# Reshaping a nanobody against glutamate–cysteine ligase

The target was glutamate–cysteine ligase from Eubacteriales, possibly a single domain of it.

Target sequence: MIEYENYGKLESLAELENAIEMGLDIEFLLYDTRYNISWRDNKPFICECPEGVAKFFDTSELLLQRYEVGDNPLKSLWGDMKILSM

Starting nanobody, numbered sequentially: QVQLVESGGALVQPGGSLRLSCAASGFTVSNYYMRWYRQAPGKEREWVAGMAKYNGRTSYEDSVKGRFTISRDDARNTVYLQMNSLKPEDTAVYYCNVLYAGSYWGQGTQVTVSS

Backbone model:
């Protein structure tokens, strides 16, 4: 049985940056892989769920600029994110 | 089912104030990420403000910081956008949005700031 889900969308990179800076626990799909963006020890991180290793960055800007999916920085992919939770 | 109804849009002079309301049904607003967006004619929709579910932390687009305030009234299951020091560039249809196993939108309310 296939469950139907509605996914949220972001309307700008600024919304994504502010959501991270607001401290939201962001769970999303990008190209059929599930990711989580959150904070630990005052640093933002991203991991592939459920068993991926968290990758930490000094700032949310660096996370968005430096984390790559398929050779593209996440900041360029914000429009393809399907938001499951935030 | 999930429904959002915006109201309170009006014609207002520059420098004026207006409070928009977003009445929600089918879910409890305090349990979800609530957002306000706006769309001016011929422009793309832009995010304006958001309110986190759990603790109610707020965030704002730079051009509205200090002028707009998102809030909620849990007893009325309603989200508000208080808009102060309104400018002509704030003219738009304003939409509220819930992130609830996906994203749901209201039909919008028109705000016009004109002398």
């Amino acid at each position: 049985m296939i469950e139907y889900e509605n996914y949220g969308k972001l309307e700008s990179l600024a919304e994504l940056e502010n959501a991270i800076e607001m401290g939201l626990d962001i769970e999303f799909l990008l190209y059929d892989t599930r990711y989580n963006i959150s904070w630990r020890d005052n640093k933002p991180f991203i991991c592939e769920c459920p068993e991926g290793v968290a990758k930490f960055f000094d700032t949310s800007e660096l996370l968005l600029q430096r984390y790559e999916v398929g050779d593209n920085p996440l900041k360029s992919l914000w429009g393809d994110m399907k938001i499951l939770s935030m | 089912q999930v429904q959002l109804v915006e109201s309170g849009g009006a014609l207002v002079q520059p420098g004026g104030s207006l409070r928009l309301s977003c009445a929600a049904s089918g879910f409890t607003v305090s349990n979800y990420y609530m957002r306000w967006y706006r769309q001016a004619p011929g422009k793309e929709r832009e995010w304006v403000a958001g309110m986190a579910k759990y603790n109610g932390r707020t965030s704002y687009e730079d051009s509205v910081k200090g002028r707009f305030t998102i809030s909620r009234d849990d007893a009325r299951n309603t989200v508000y956008l208080q808009m102060n020091s309104l400018k002509p560039e704030d003219t738009a249809v304003y939409y509220c949005n819930v992130l609830y196993a996906g994203s749901y939108w209201g039909q919008g309310t028109q705000v016009t700031v004109s002398s």

All structures and binding effects here were computed, and none has been tested experimentally.

## The CDR1 face and its neighbors

The first mutant was Y33D/R35H. In the binder's CDR1, Y33 rested against target M22, L24 and M86, while R35 formed a salt bridge with target E15. The predicted verdict was a large loss. No reliable binding arrangement emerged, plausibly because a charge now faced hydrophobic residues and mostly neutral histidine could not sustain the salt bridge.

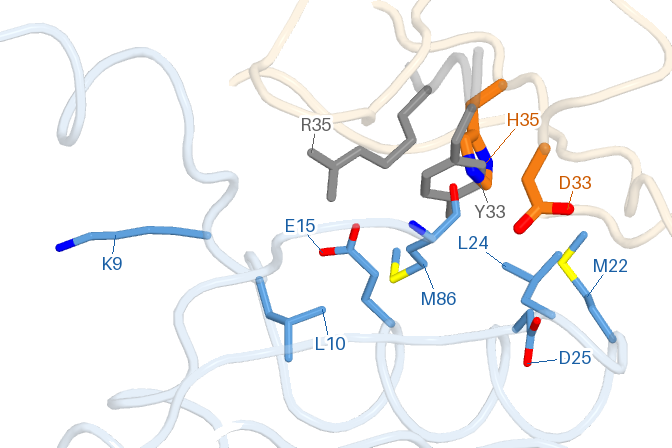
Y33D/R35H near target E15, M22, L24 and M86, with old side chains gray, new ones orange and target residues blue. Here and below, any dashes link polar atoms that lie close in one sampled model; the text counts only contacts that most of the models share.

Y33F/S59R removed the hydroxyl of Y33 and enlarged CDR2's S59, which lay against target N18 and M22. In this mutant, the modeled interaction was greatly weakened. The binder had no dependable placement, and either change could have been responsible.

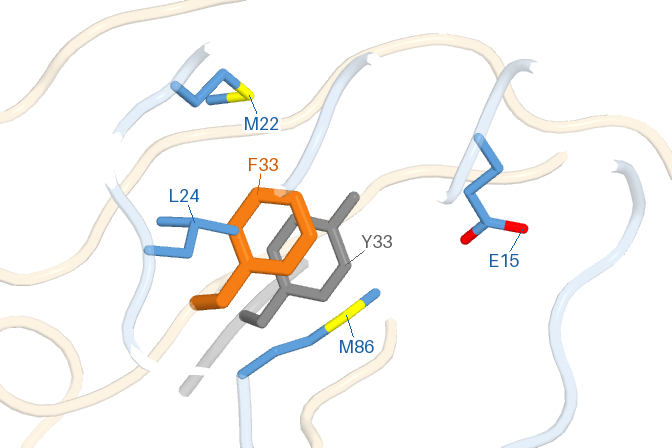
Y33F beside target E15, M22, L24 and M86.

## CDR3 and the target's N-terminal loop

Y100F/G102S altered two CDR3 residues: Y100 had no consistent partner, and G102 only grazed target N6. The resulting binder was predicted to grip more firmly than the running best, and both changes were kept. The binder shifted, and its framework Y37 stopped pressing against target E15. F100 brushed target E3 and N6, while S102 met target G8 and hydrogen-bonded to the K9 backbone. That bond may have anchored the loop, though neither change was tested alone.

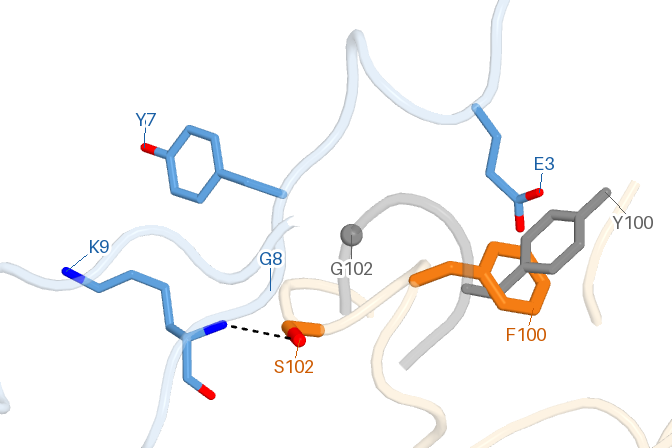
Y100F/G102S near target E3, Y7, G8 and K9, with the old binder laid onto the new pose.

Y32W/S102P replaced CDR1's Y32, which had no steady contact, and the serine that had just engaged target G8 and K9. The computed verdict was a loss. W32 found no regular partner either, and P102 only skimmed target Y7 and K9, although binder Y33 gained a hydrogen bond to target E15. Proline cannot donate a hydrogen bond, so losing the link to K9 was a likely cause.

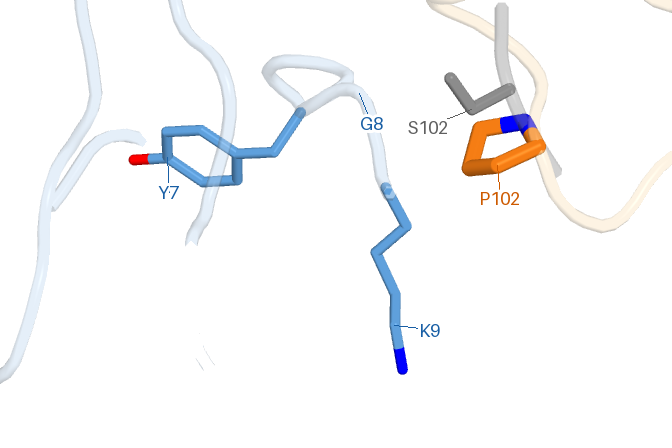
S102P beside target Y7, G8 and K9.

## CDR1 and the hydrophobic patch

Y33R put a long, positive side chain where the ring had covered target M22, L24 and M86. The predicted interaction was much weakened, and no credible complex formed. Arginine probably made a poor substitute for a flat ring on this nonpolar patch.

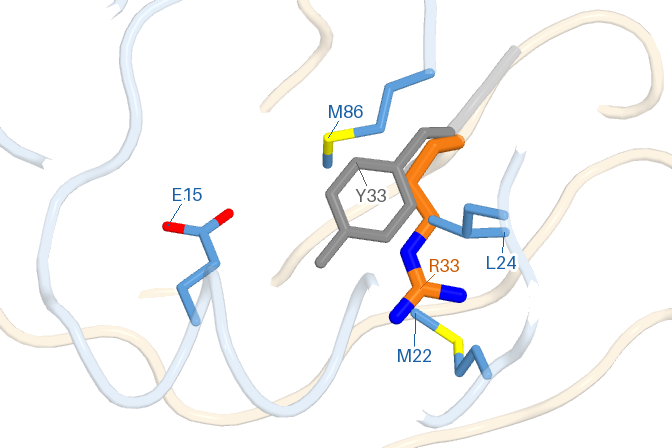
Y33R, laid onto the earlier pose, near target E15, M22, L24 and M86.

Y33D, now alone, offered the same patch a short, negative side chain. This binder was expected to hold far less firmly than the running best. Its position was uncertain, perhaps because aspartate covered little of the patch and brought a like charge near target E15.

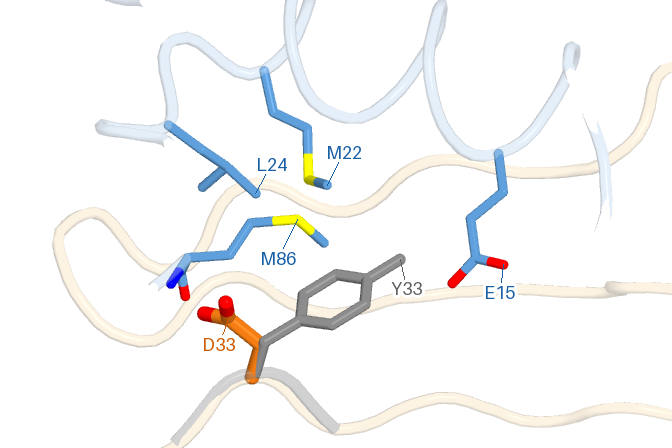
Y33D, laid onto the earlier pose, near target E15, M22, L24 and M86.

Y33F alone kept the ring that met those hydrophobic residues and removed only its hydroxyl. The predicted verdict was a large loss, with no trustworthy placement. The running best's contacts did not explain this, but the bond to target E15 seen in Y32W/S102P suggested a role for the hydroxyl.

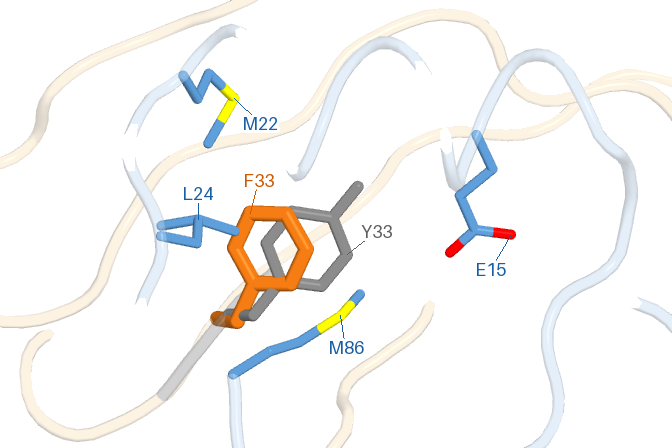
Y33F near target E15, M22, L24 and M86.

R35Y/K53V changed R35, which by now bonded to the target's K9 backbone as well as E15, and CDR2's K53, which lightly touched target S85 and M86. The computed interaction was sharply weakened, leaving the complex poorly defined. Losing the salt bridge seemed the likelier cause, though the changes were not separated.

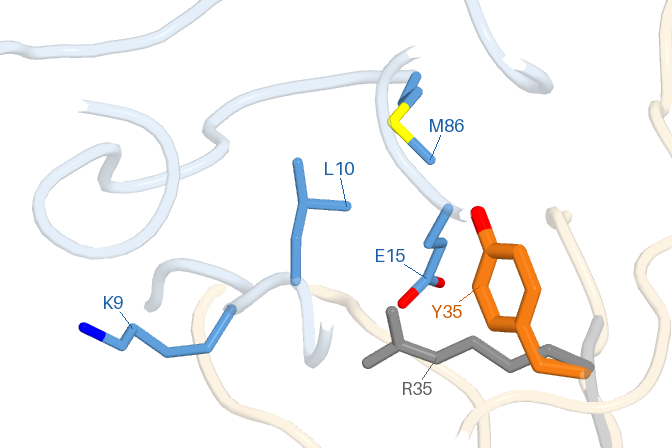
R35Y, laid onto the earlier pose, near target K9, L10, E15 and M86.

## CDR2 around target M22

R57Q replaced a CDR2 arginine that hydrogen-bonded to the backbone of target M22. It yielded a binder predicted to grip far less firmly than the running best. No convincing arrangement was found. Glutamine can also donate hydrogen bonds, but may have been too short to make this one.

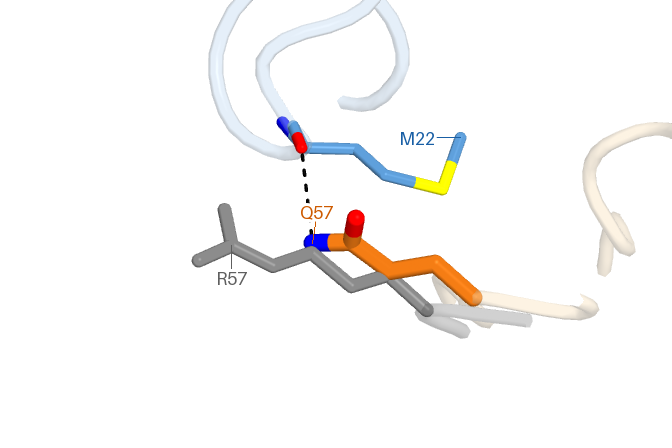
R57Q beside target M22.

G50N added a side chain where CDR2's glycine had scarcely reached target M22. The predicted verdict was a gain, and the change was carried forward. N50 settled against M22, while binder Y33 left M22 to press against target E15 and hydrogen-bond with it. Binder Y37 also bonded to the target's E11 backbone. A modest side chain apparently filled spare room and helped its neighbors form polar contacts.

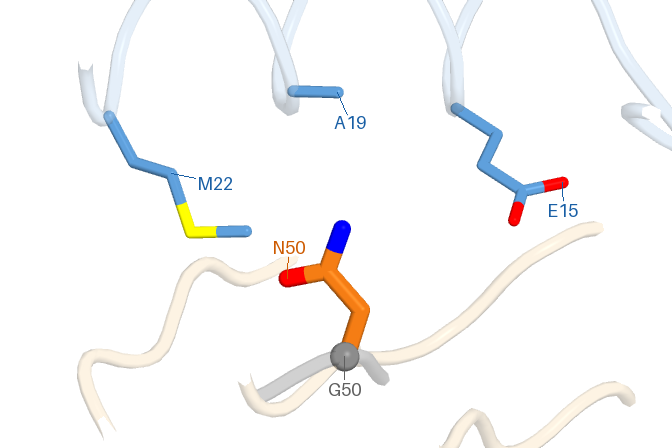
G50N near target E15, A19 and M22.

S59R, on its own, enlarged the serine lying against target M22. In this mutant, the modeled interaction was severely weakened. The binder lacked a reliable position, suggesting that arginine was too bulky or too highly charged for this spot.

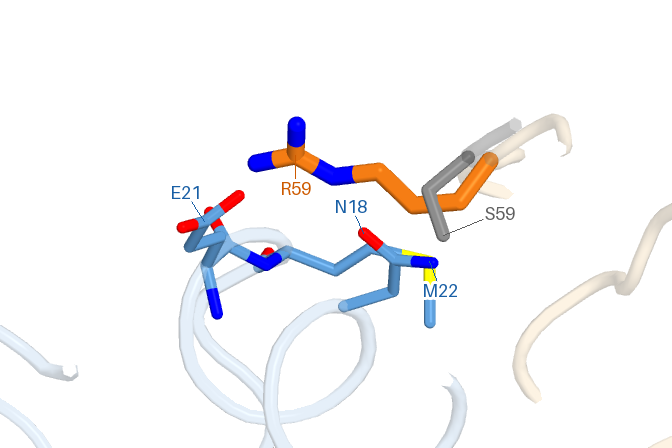
S59R near target N18, E21 and M22.

## Across the three binding loops

F100D changed the CDR3 residue that now lay against target Y7 and G8 and shared a backbone hydrogen bond with target E5. The mutant was expected to hold far less firmly than the running best, and no dependable complex emerged. Aspartate could in principle keep a backbone bond, so the lost ring or added negative charge probably mattered more.

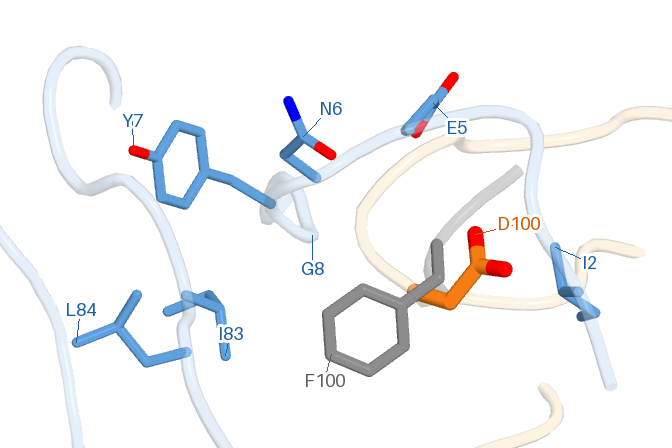
F100D, laid onto the earlier pose, near target I2, E5, Y7, G8, I83 and L84.

Y33F/R35V altered two partners of target E15: hydrogen-bonded Y33, which also touched target L24 and M86, and salt-bridged R35, which also held the target's K9 backbone. The computed verdict was a large loss. The placement was unresolved, consistent with neither new side chain being able to bond to the glutamate.

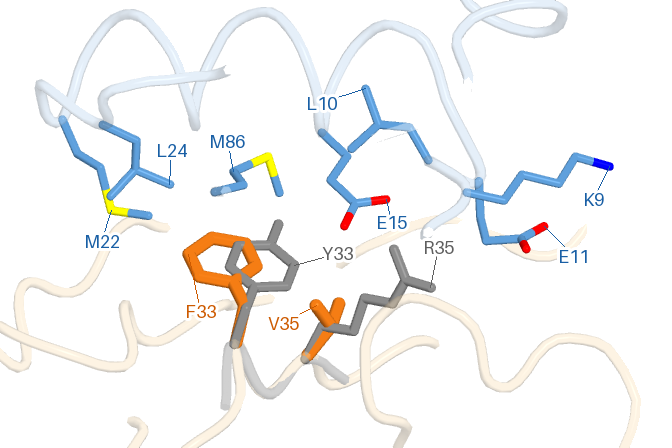
Y33F/R35V, laid onto the earlier pose, near target K9, E15, M22, L24 and M86.

R57L/S59R changed two residues touching target M22, of which R57 also bonded to its backbone. The predicted interaction was greatly weakened, with no credible arrangement. Leucine's side chain could not supply that bond, and S59R had already fared poorly alone, so a nearby arginine apparently did not compensate.

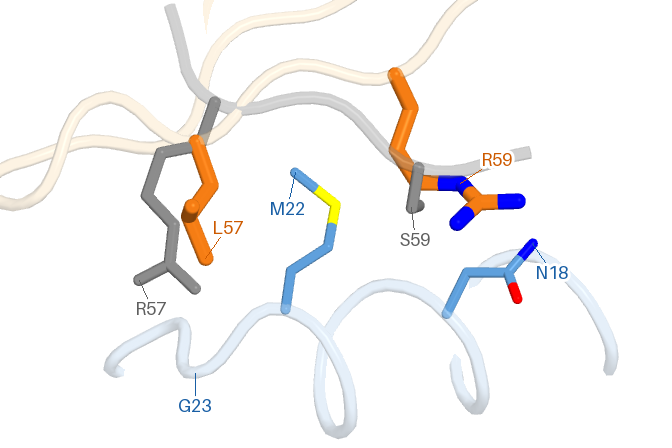
R57L/S59R near target N18, M22 and G23.

R35D reversed the charge of the residue holding target E15 and the K9 backbone. It yielded a binder predicted to grip far less firmly than the running best. The complex was ill-defined, most likely because attraction to E15 had become repulsion.

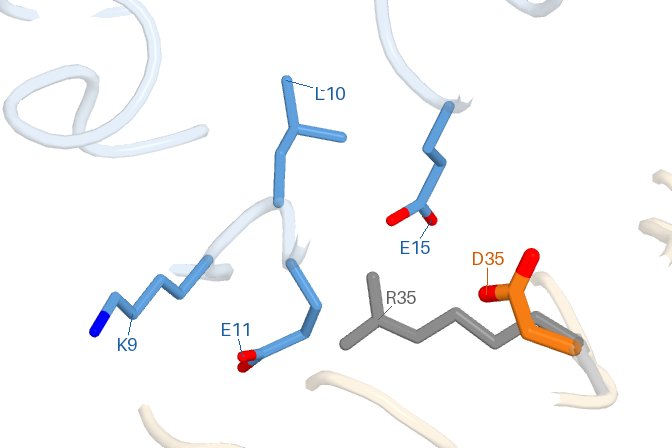
R35D, laid onto the earlier pose, near target K9, L10, E11 and E15.

N50S shortened the CDR2 side chain resting against target M22. The predicted verdict was a gain, and the change was kept. S50 only brushed target E15, and binder Y37, S102 and W105 lost close packing with target E15, K9 and E11, respectively. These contacts did not explain the gain, although serine may have fitted the space better than either glycine or asparagine.

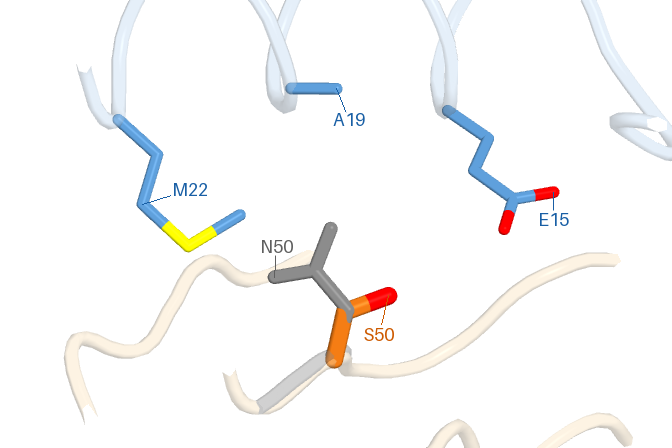
N50S near target E15, A19 and M22.

## The interface as a whole

The best design carried G50S/Y100F/G102S. It was predicted to bind far better than the starting nanobody, with moderate confidence in the modeled interface.

Final sequence: QVQLVESGGALVQPGGSLRLSCAASGFTVSNYYMRWYRQAPGKEREWVASMAKYNGRTSYEDSVKGRFTISRDDARNTVYLQMNSLKPEDTAVYYCNVLFASSYWGQGTQVTVSS

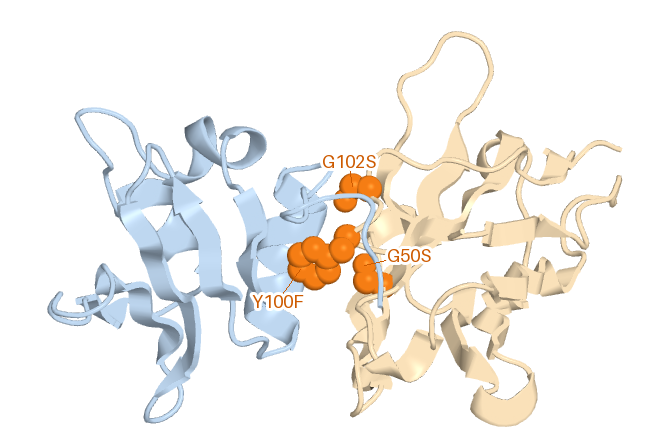
The final complex, with the target pale blue, the binder pale orange and side chains that differ from the start as orange spheres.

The predictions favored a binder that satisfied target E15 while covering the hydrophobic patch of M22, L24 and M86. Tyrosine at binder position 33 did both, and even phenylalanine could not replace it. Arginine at 35 supplied a salt bridge to E15 and a bond to the target's K9 backbone. Framework Y37 and W47 also met E15, but were never varied.

Around target M22, the models favored arginine at binder position 57 to reach the backbone, and small polar serines at 50 and 59. In CDR3, they favored the pairing of F100, whose ring finally lay against target Y7, G8, I83 and L84, with S102, which hydrogen-bonded to target E5 and K9.

The changes to avoid, by these predictions, were charged residues at 33, aspartate at 35 or 100, arginine at 59, loss of the arginine at 35 or 57, and probably proline at 102.